# Interface edits in a minibinder against a ROK family protein

Target, a ROK family protein from the Parcubacteria group: MYKLGIDVGGTKIKAILLDNKSKPHFAFNIATPKNKKAFLKNLESEIKNIIQKYKISGIGVGLPGIIDMKHGILIKSPNLPFLNNWQARKLFSRFSKNIAIDNDSRCFLRAEATLDVGHRYKNIVALTIGTGIGGGIMIDKKIYCGKNFSTGEFGHMIIDGKKTFEKLGARKTVLNLKKRNEIIGISVANLINAFNPEIVILGGGGIFSGDIKIKSVKKTASKFIMSPLAKNTPVVKGKLGENSQAIGAALLLK

Starting minibinder, 84 residues: PRPGEILRVQEVPVESGGMRFVLEIVVEGSENPDLLRYSARIIDERGNVWKYERLVPKDDPDNDRYVLRVLRDYVRRIVEAARS

Predicted starting complex, target first:
């Protein structure tokens, strides 16, 4: 039996099957539909096509935005507003009794921490930098979710007077690439100062496109890291590639 | 196969709801040595293009039939959306 992981993105929906050794067995992507009716129809059809061929043990789902984890509801998704208040667990429960849902950026952290660059670390900060900025925190080998499963909203830190990290650091920033990289470095330093992680893992389209330079980010961060003991904290790219969030979604399943 | 090594290229005509399409299918090695990449372009008579991609187990003899069924299902959904 396979774990099905689904990453619901603003541009693409990605899915992956993991075997019992967490190795990829099957994957797909489709363009994210632009309205709710088409979104649900295409998503349901793709799940049906997978289940007709493969026996699944459950469905793990990474969603963009704020999730009511108790009820499995996507409360708010700025990138997909037609999905606001979507009863996501209810839809997926039609296909499996074993459903797990989390925020897309925490799925990125889960994948890299379990299977790749983070696997030997217990205290990790992750950032996803693309159209928006998300993140996650692992403390003592456990992803920290907080009271309401709303942790990791690092894009909403205020870092330049009135402006958020996301406003200044995400893809549609008004800053040139040099200043965008500096803002990311400042934010990394803030997170290192606040959490003292063993490693910072960066992902998302801005990192994989090459627009964001790890060397530049580290150089700026070093100027603002307070503790001499933290100056050499590794800052690295995630290595699981474009399916890392779908992998992390599958890994939500027991 | 090596990543990106092309193993097969196919064109498959499909009709659905009175509309005609061509499926352009490329089968190639993926970055995972145990998986093949099926990349498809669904092209209607006006030149509109829908893209499809799947990674499938390299040693499954049912891959072509499965992918074609999924692609035909996708064409039916495209036709249905155009009529709503």
């Amino acid at each position: 039996m396979y774990k099905l992981g689904i990453d619901v993105g603003g541009t693409k929906i990605k899915a992956i099957l993991l075997d019992n050794k967490s190795k990829p067995h099957f994957a797909f992507n489709i363009a994210t539909p632009k309205n709710k009716k088409a979104f649900l129809k295409n998503l349901e059809s793709e799940i049906k096509n997978i289940i007709q061929k493969y026996k699944i043990s459950g469905i793990g789902v990474g969603l963009p935005g704020i999730i009511d984890m108790k009820h499995g509801i996507l409360i708010k998704s700025p990138n997909l507003p037609f999905l606001n208040n979507w009863q996501a667990r209810k839809l997926f429960s039609r296909f499996s009794k074993n459903i797990a849902i989390d925020n897309d950026s925490r799925c990125f952290l889960r994948a890299e921490a379990t299977l790749d660059v983070g696997h030997r670390y217990k205290n990790i900060v992750a950032l996803t930098i693309g159209t928006g900025i998300g993140g996650g925190i692992m403390i003592d080998k456990k992803i920290y979710c907080g009271k309401n499963f709303s942790t990791g909203e690092f894009g909403h830190m205020i870092i330049d007077g009135k402006k958020t990290f996301e406003k200044l650091g995400a893809r549609k920033t008004v800053l040139n690439l040099k200043k965008r990289n500096e803002i990311i470095g400042i934010s990394v330093a803030n997170l290192i100062n606040a959490f003292n992680p063993e490693i910072v893992i960066l992902g998302g389209g801005g990192i994989f496109s090459g627009d964001i330079k790890i060397k530049s980010v580290k150089k700026t961060a070093s100027k603002f890291i307070m503790s001499p003991l933290a100056k050499n904290t590794p800052v690295v790219k995630g290595k699981l590639g474009e399916n890392s969030q779908a992998i992390g979604a599958a890994l939500l399943l027991k | 196969p090596r990543p990106g090594e092309i193993l097969r290229v196919q064109e498959v005509p499909v009709e659905s709801g009175g509309m005609r399409f061509v499926l352009e299918i490329v089968v190639e090695g993926s970055e995972n040595p145990d998986l093949l990449r099926y990349s498809a372009r669904i092209i209607d008579e006006r030149g509109n293009v829908w893209k499809y991609e799947r990674l499938v187990p390299k040693d499954d003899p049912d891959n072509d039939r499965y992918v074609l069924r999924v692609l035909r299902d996708y064409v039916r959904r495209i036709v249905e959306a155009a009529r709503s």

The site comprised a target strand, H25 to I30, and an adjacent helix presenting K41, N42, S45, E46, N49 and K53. The binder laid its fourth strand along the target strand and its helix against the target helix. All structures and changes in binding were computed, and none was checked by experiment. Each variant was built on and compared with the best design so far, termed the reference.

## The central helix face and strand edge

With Y66→F, the binder was predicted to bind the target less tightly. In the binder helix, Y66 had rested against target F26, N49 and K53 and hydrogen-bonded to the N49 backbone. Phenylalanine retained the F26 and K53 contacts but lost N49, suggesting that the hydroxyl anchored the ring to the target helix. Tyrosine was kept.

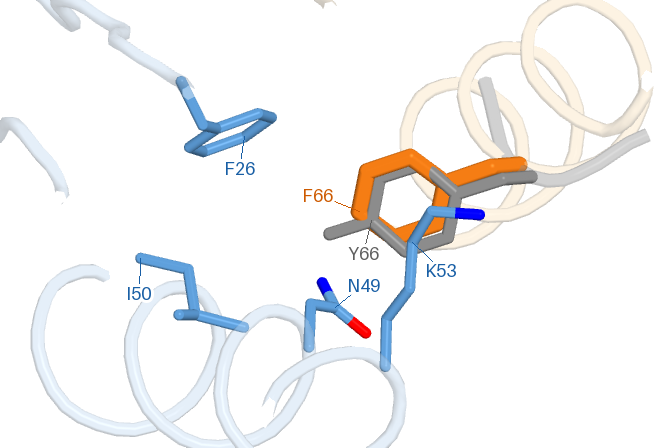
Y66→F beside target F26, N49, I50 and K53, with the old side chain gray, the new one orange and target residues blue. The close-ups each come from a single predicted structure, whose polar contacts are dashed; a bond that most other predictions lack is treated as absent in the text.

As a result of R54→E, much of the predicted affinity was lost. On the binder's fourth strand, R54 had lain across target F26 and F28 and formed a salt bridge with E46. The variant could not be placed reliably on the target, so its contacts were unknown. A carboxylate would plausibly be repelled by E46 and poorly accommodated beside the aromatic rings. The starting design remained the reference.

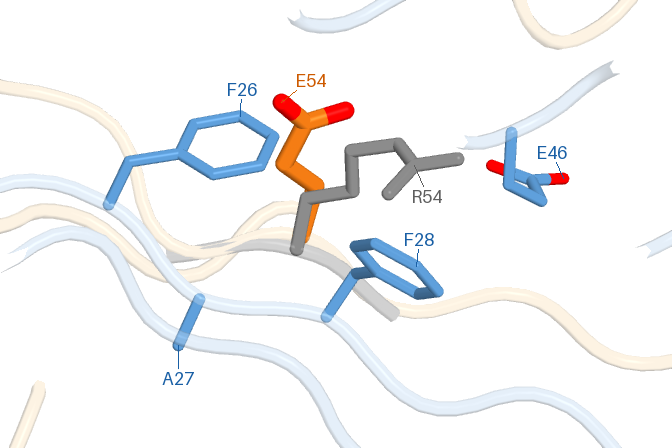
R54→E superimposed on the earlier design's pose, with target F26, A27, F28 and E46.

The V70→T variant was modelled as binding far more strongly than the reference, and replaced it. Both valine and threonine at this helix position lay against target N49, while nearby binder R69 gained a hydrogen bond to N49. Threonine adds a hydroxyl with little change in size, and may have been a better neighbour for the polar amide.

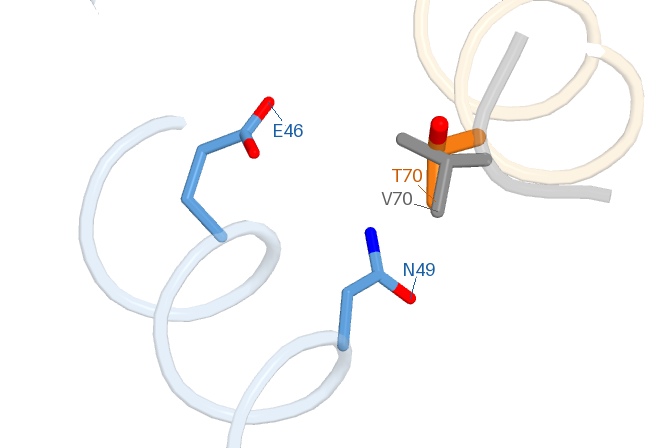
V70→T with target E46 and N49.

## The loop and helix facing the target helix

Relative to the reference, now carrying T70, D60→E greatly weakened the predicted association. D60, in a binder loop, had formed a salt bridge with target K53, whereas glutamate only grazed K53 and Y54. Since the charge was unchanged, the extra methylene probably put the carboxylate out of position. The edit was discarded.

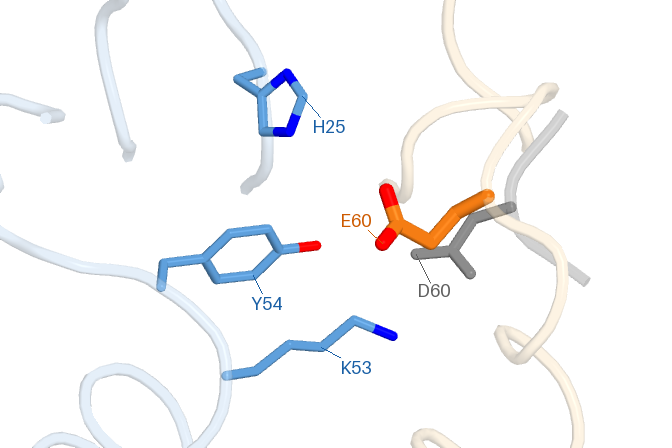
D60→E with target H25, K53 and Y54.

With Y74→F, the binder was expected to hold the target far less firmly. Y74, in the binder helix, had only brushed target N42, and phenylalanine made no persistent contact. These contacts did not explain so large a loss. Tyrosine was retained.

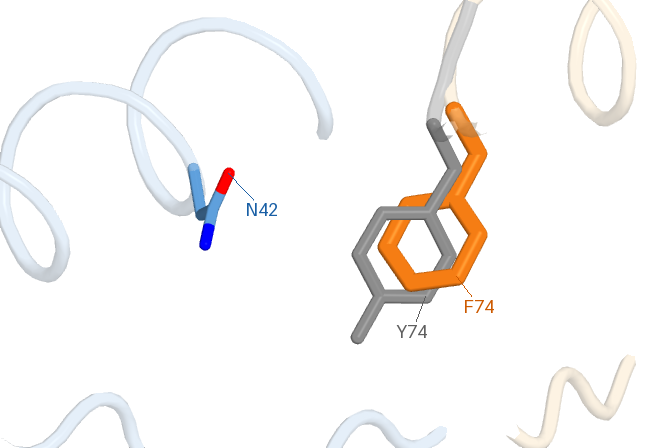
Y74→F with target N42.

The computed binding outcome for T70→N, compared with the reference, was essentially neutral, and T70 stayed. Asparagine still lay against target N49, but the hydrogen bond from binder R69 to N49 disappeared. The earlier gain at position 70 was therefore more plausibly due to a small polar side chain than to that bond.

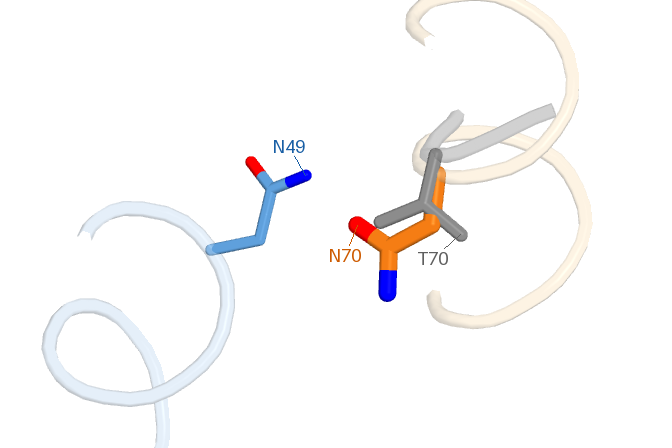
T70→N with target N49.

With D62→W, the binder appeared in the prediction to bind far less tightly. D62, near the start of the binder helix, had shared target K53 with D60 through a salt bridge of its own. The bulky, neutral tryptophan made only glancing contact with the lysine and was not retained. Both aspartates seemed to matter around this positive charge.

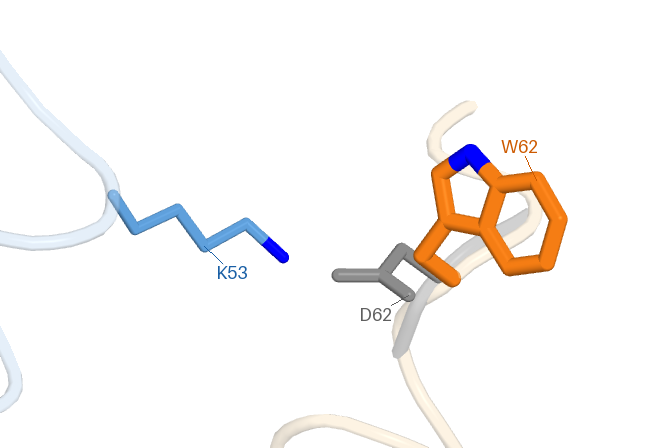
D62→W with target K53.

## The paired strand and the C-terminal part of the helix

As a result of L55→A, predicted affinity fell sharply, and the reference was unchanged. On the fourth strand, L55 had both hydrogen-bonded to target A27 through the backbone and packed against it. Alanine preserved only the hydrogen bond, suggesting that the strand pairing needed support from a larger nonpolar side chain.

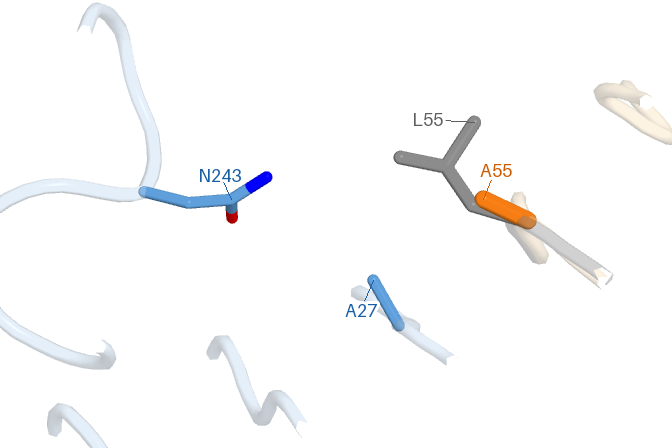
L55→A with target A27 and N243.

The A81→E variant was predicted to bind more strongly than the reference and was carried forward. A81, near the end of the binder helix, had made no lasting target contact. Glutamate reached target A38 and hydrogen-bonded to N42, so its length and polar tip probably helped by extending the interface along the target helix.

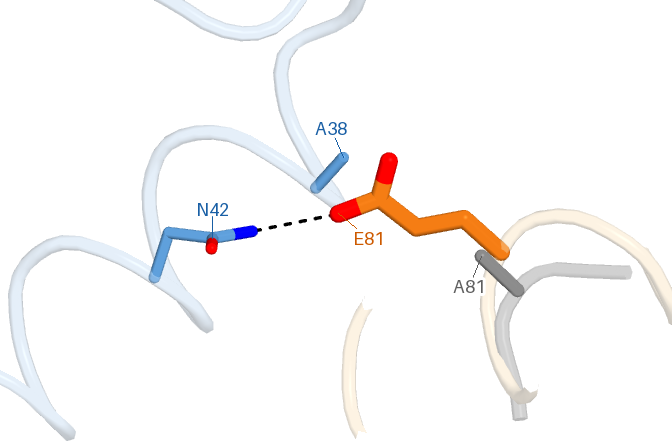
A81→E with target A38 and N42.

Relative to the reference containing T70 and E81, R54→M strengthened the modelled association and was adopted. Methionine stayed against target F26 but gave up arginine's F28 contact and E46 salt bridge. Binder Y52 now met target F28 and I30 and hydrogen-bonded to E46, while binder R69 and T70 lost their contacts with N49. The salt bridge was thus dispensable. Taken with R54→E, the result suggested that this position suited a long aliphatic segment beside F26 and disfavored negative charge, with methionine perhaps also making room for Y52.

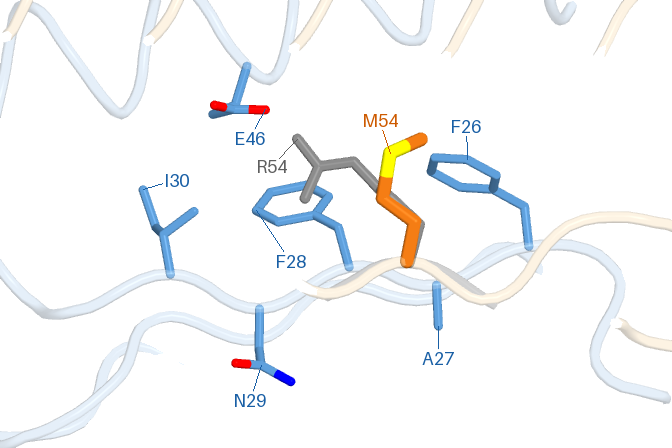
R54→M with target F26, A27, F28, N29, I30 and E46.

With D73→G, the binder was computed to hold the target less firmly than the new reference. D73 had only skimmed target S45 and N49, and glycine made no stable contact. Binder Y52 lost its interactions with target F28 and E46, while binder Y74 gained contacts with I30 and E46, including a hydrogen bond to the latter. Glycine may have loosened the binder helix and allowed a less favorable arrangement. D73 was kept.

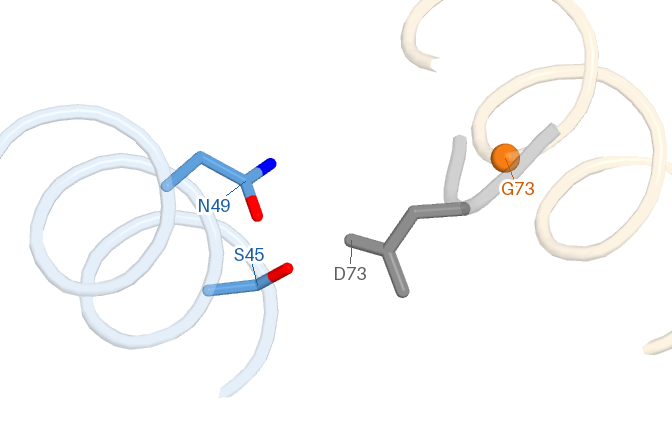
D73→G with target S45 and N49.

The predicted binding outcome for R77→K, against the reference, was a loss. From the binder helix, R77 had lain against target N42 and S45, hydrogen-bonded to N42 and formed a salt bridge with E46. Lysine touched N42 and hydrogen-bonded to S45 but lacked the bridge. Its single amine apparently could not span the partners reached by the broad guanidinium group, and arginine stayed.

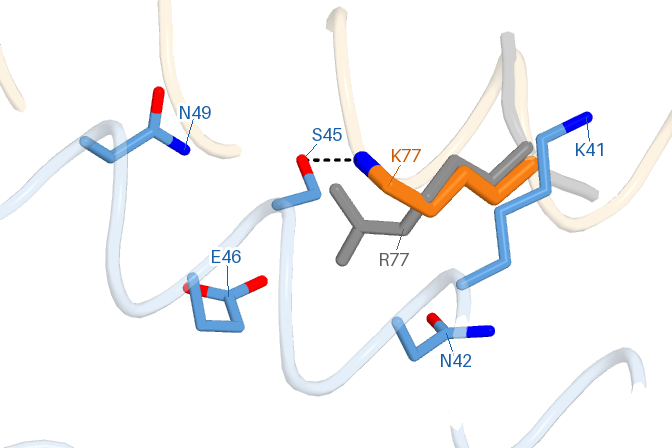
R77→K with target K41, N42, S45, E46 and N49.

## The sheet near target E242 and N29

With R37→F, the binder was predicted to bind about as tightly as the reference. R37, on the binder's third strand, had formed a salt bridge with E242 in a target loop. Phenylalanine had no consistent target contact, although binder Y74 gained one with target I30. The bridge either contributed little or was compensated for, and the edit was not adopted.

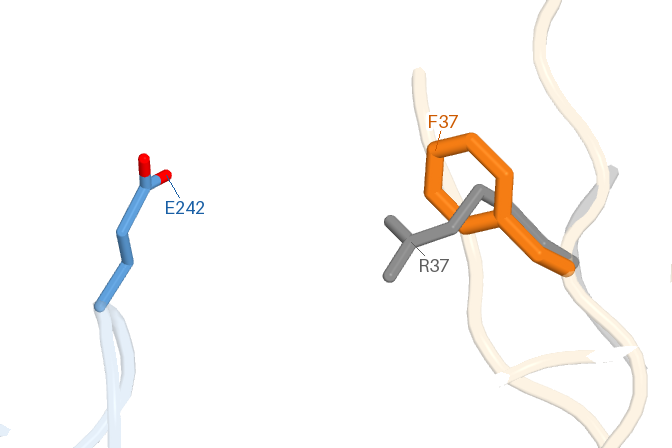
R37→F with target E242.

As a result of R37→K, predicted affinity was neither appreciably gained nor lost. Lysine kept the charge but lost the bridge to target E242, with no new contact elsewhere. This favored the view that the bridge contributed little, as is common for ion pairs exposed to water. R37 remained.

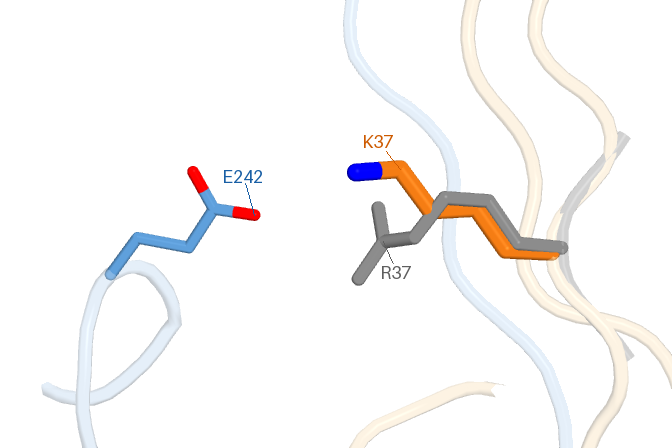
R37→K with target E242.

The E53→S variant was expected to bind about as strongly as the reference, which was retained. On the fourth strand, serine preserved the backbone hydrogen bond with target N29 but lost glutamate's additional bond to that residue. It also removed a negative charge near target E242. These effects may have cancelled, or each may have been small.

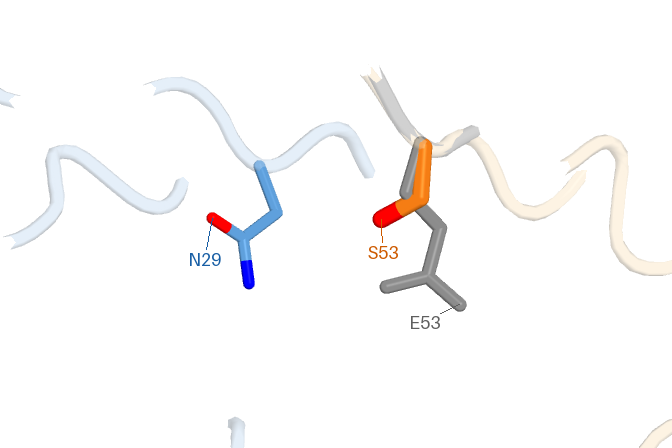
E53→S with target N29.

## The whole interface

The best design carried R54→M + V70→T + A81→E. It was predicted to bind far better than the starting design, and its interface was modelled with confidence.

Final sequence: PRPGEILRVQEVPVESGGMRFVLEIVVEGSENPDLLRYSARIIDERGNVWKYEMLVPKDDPDNDRYVLRTLRDYVRRIVEEARS

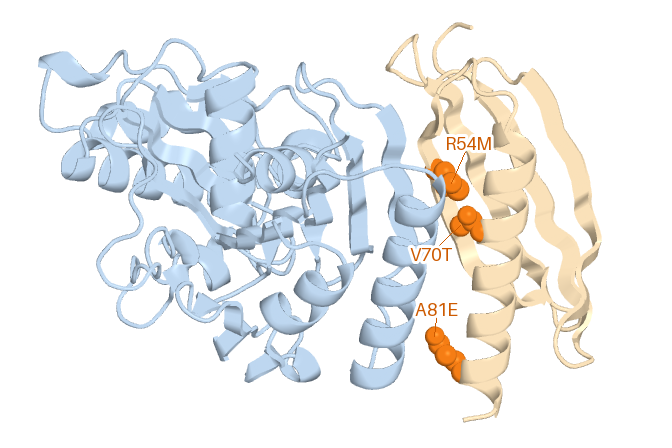
The final complex, with the target pale blue, the binder pale orange and the side chains changed by R54→M + V70→T + A81→E as orange spheres.

Along the target strand, the predictions favored backbone pairing with A27 and N29, supported by nonpolar side chains: binder L55 against A27 and M54 against F26, with Y52 covering F28 and I30. Along the target helix, they favored polar groups with the appropriate reach. These were binder D60 and D62 at K53, the Y66 hydroxyl at the N49 backbone, a small polar residue at 70, R77 spanning N42 and E46, and E81 reaching A38 and N42. Binder positions 37 and 53 tolerated the replacements tested.

The predictions argued against an acid at binder position 54, truncation at 55, a bulky neutral residue at 62 and glycine at 73. They also disfavored several seemingly conservative edits: lengthening D60, exchanging R77 for lysine, and removing the hydroxyl from Y66 or Y74.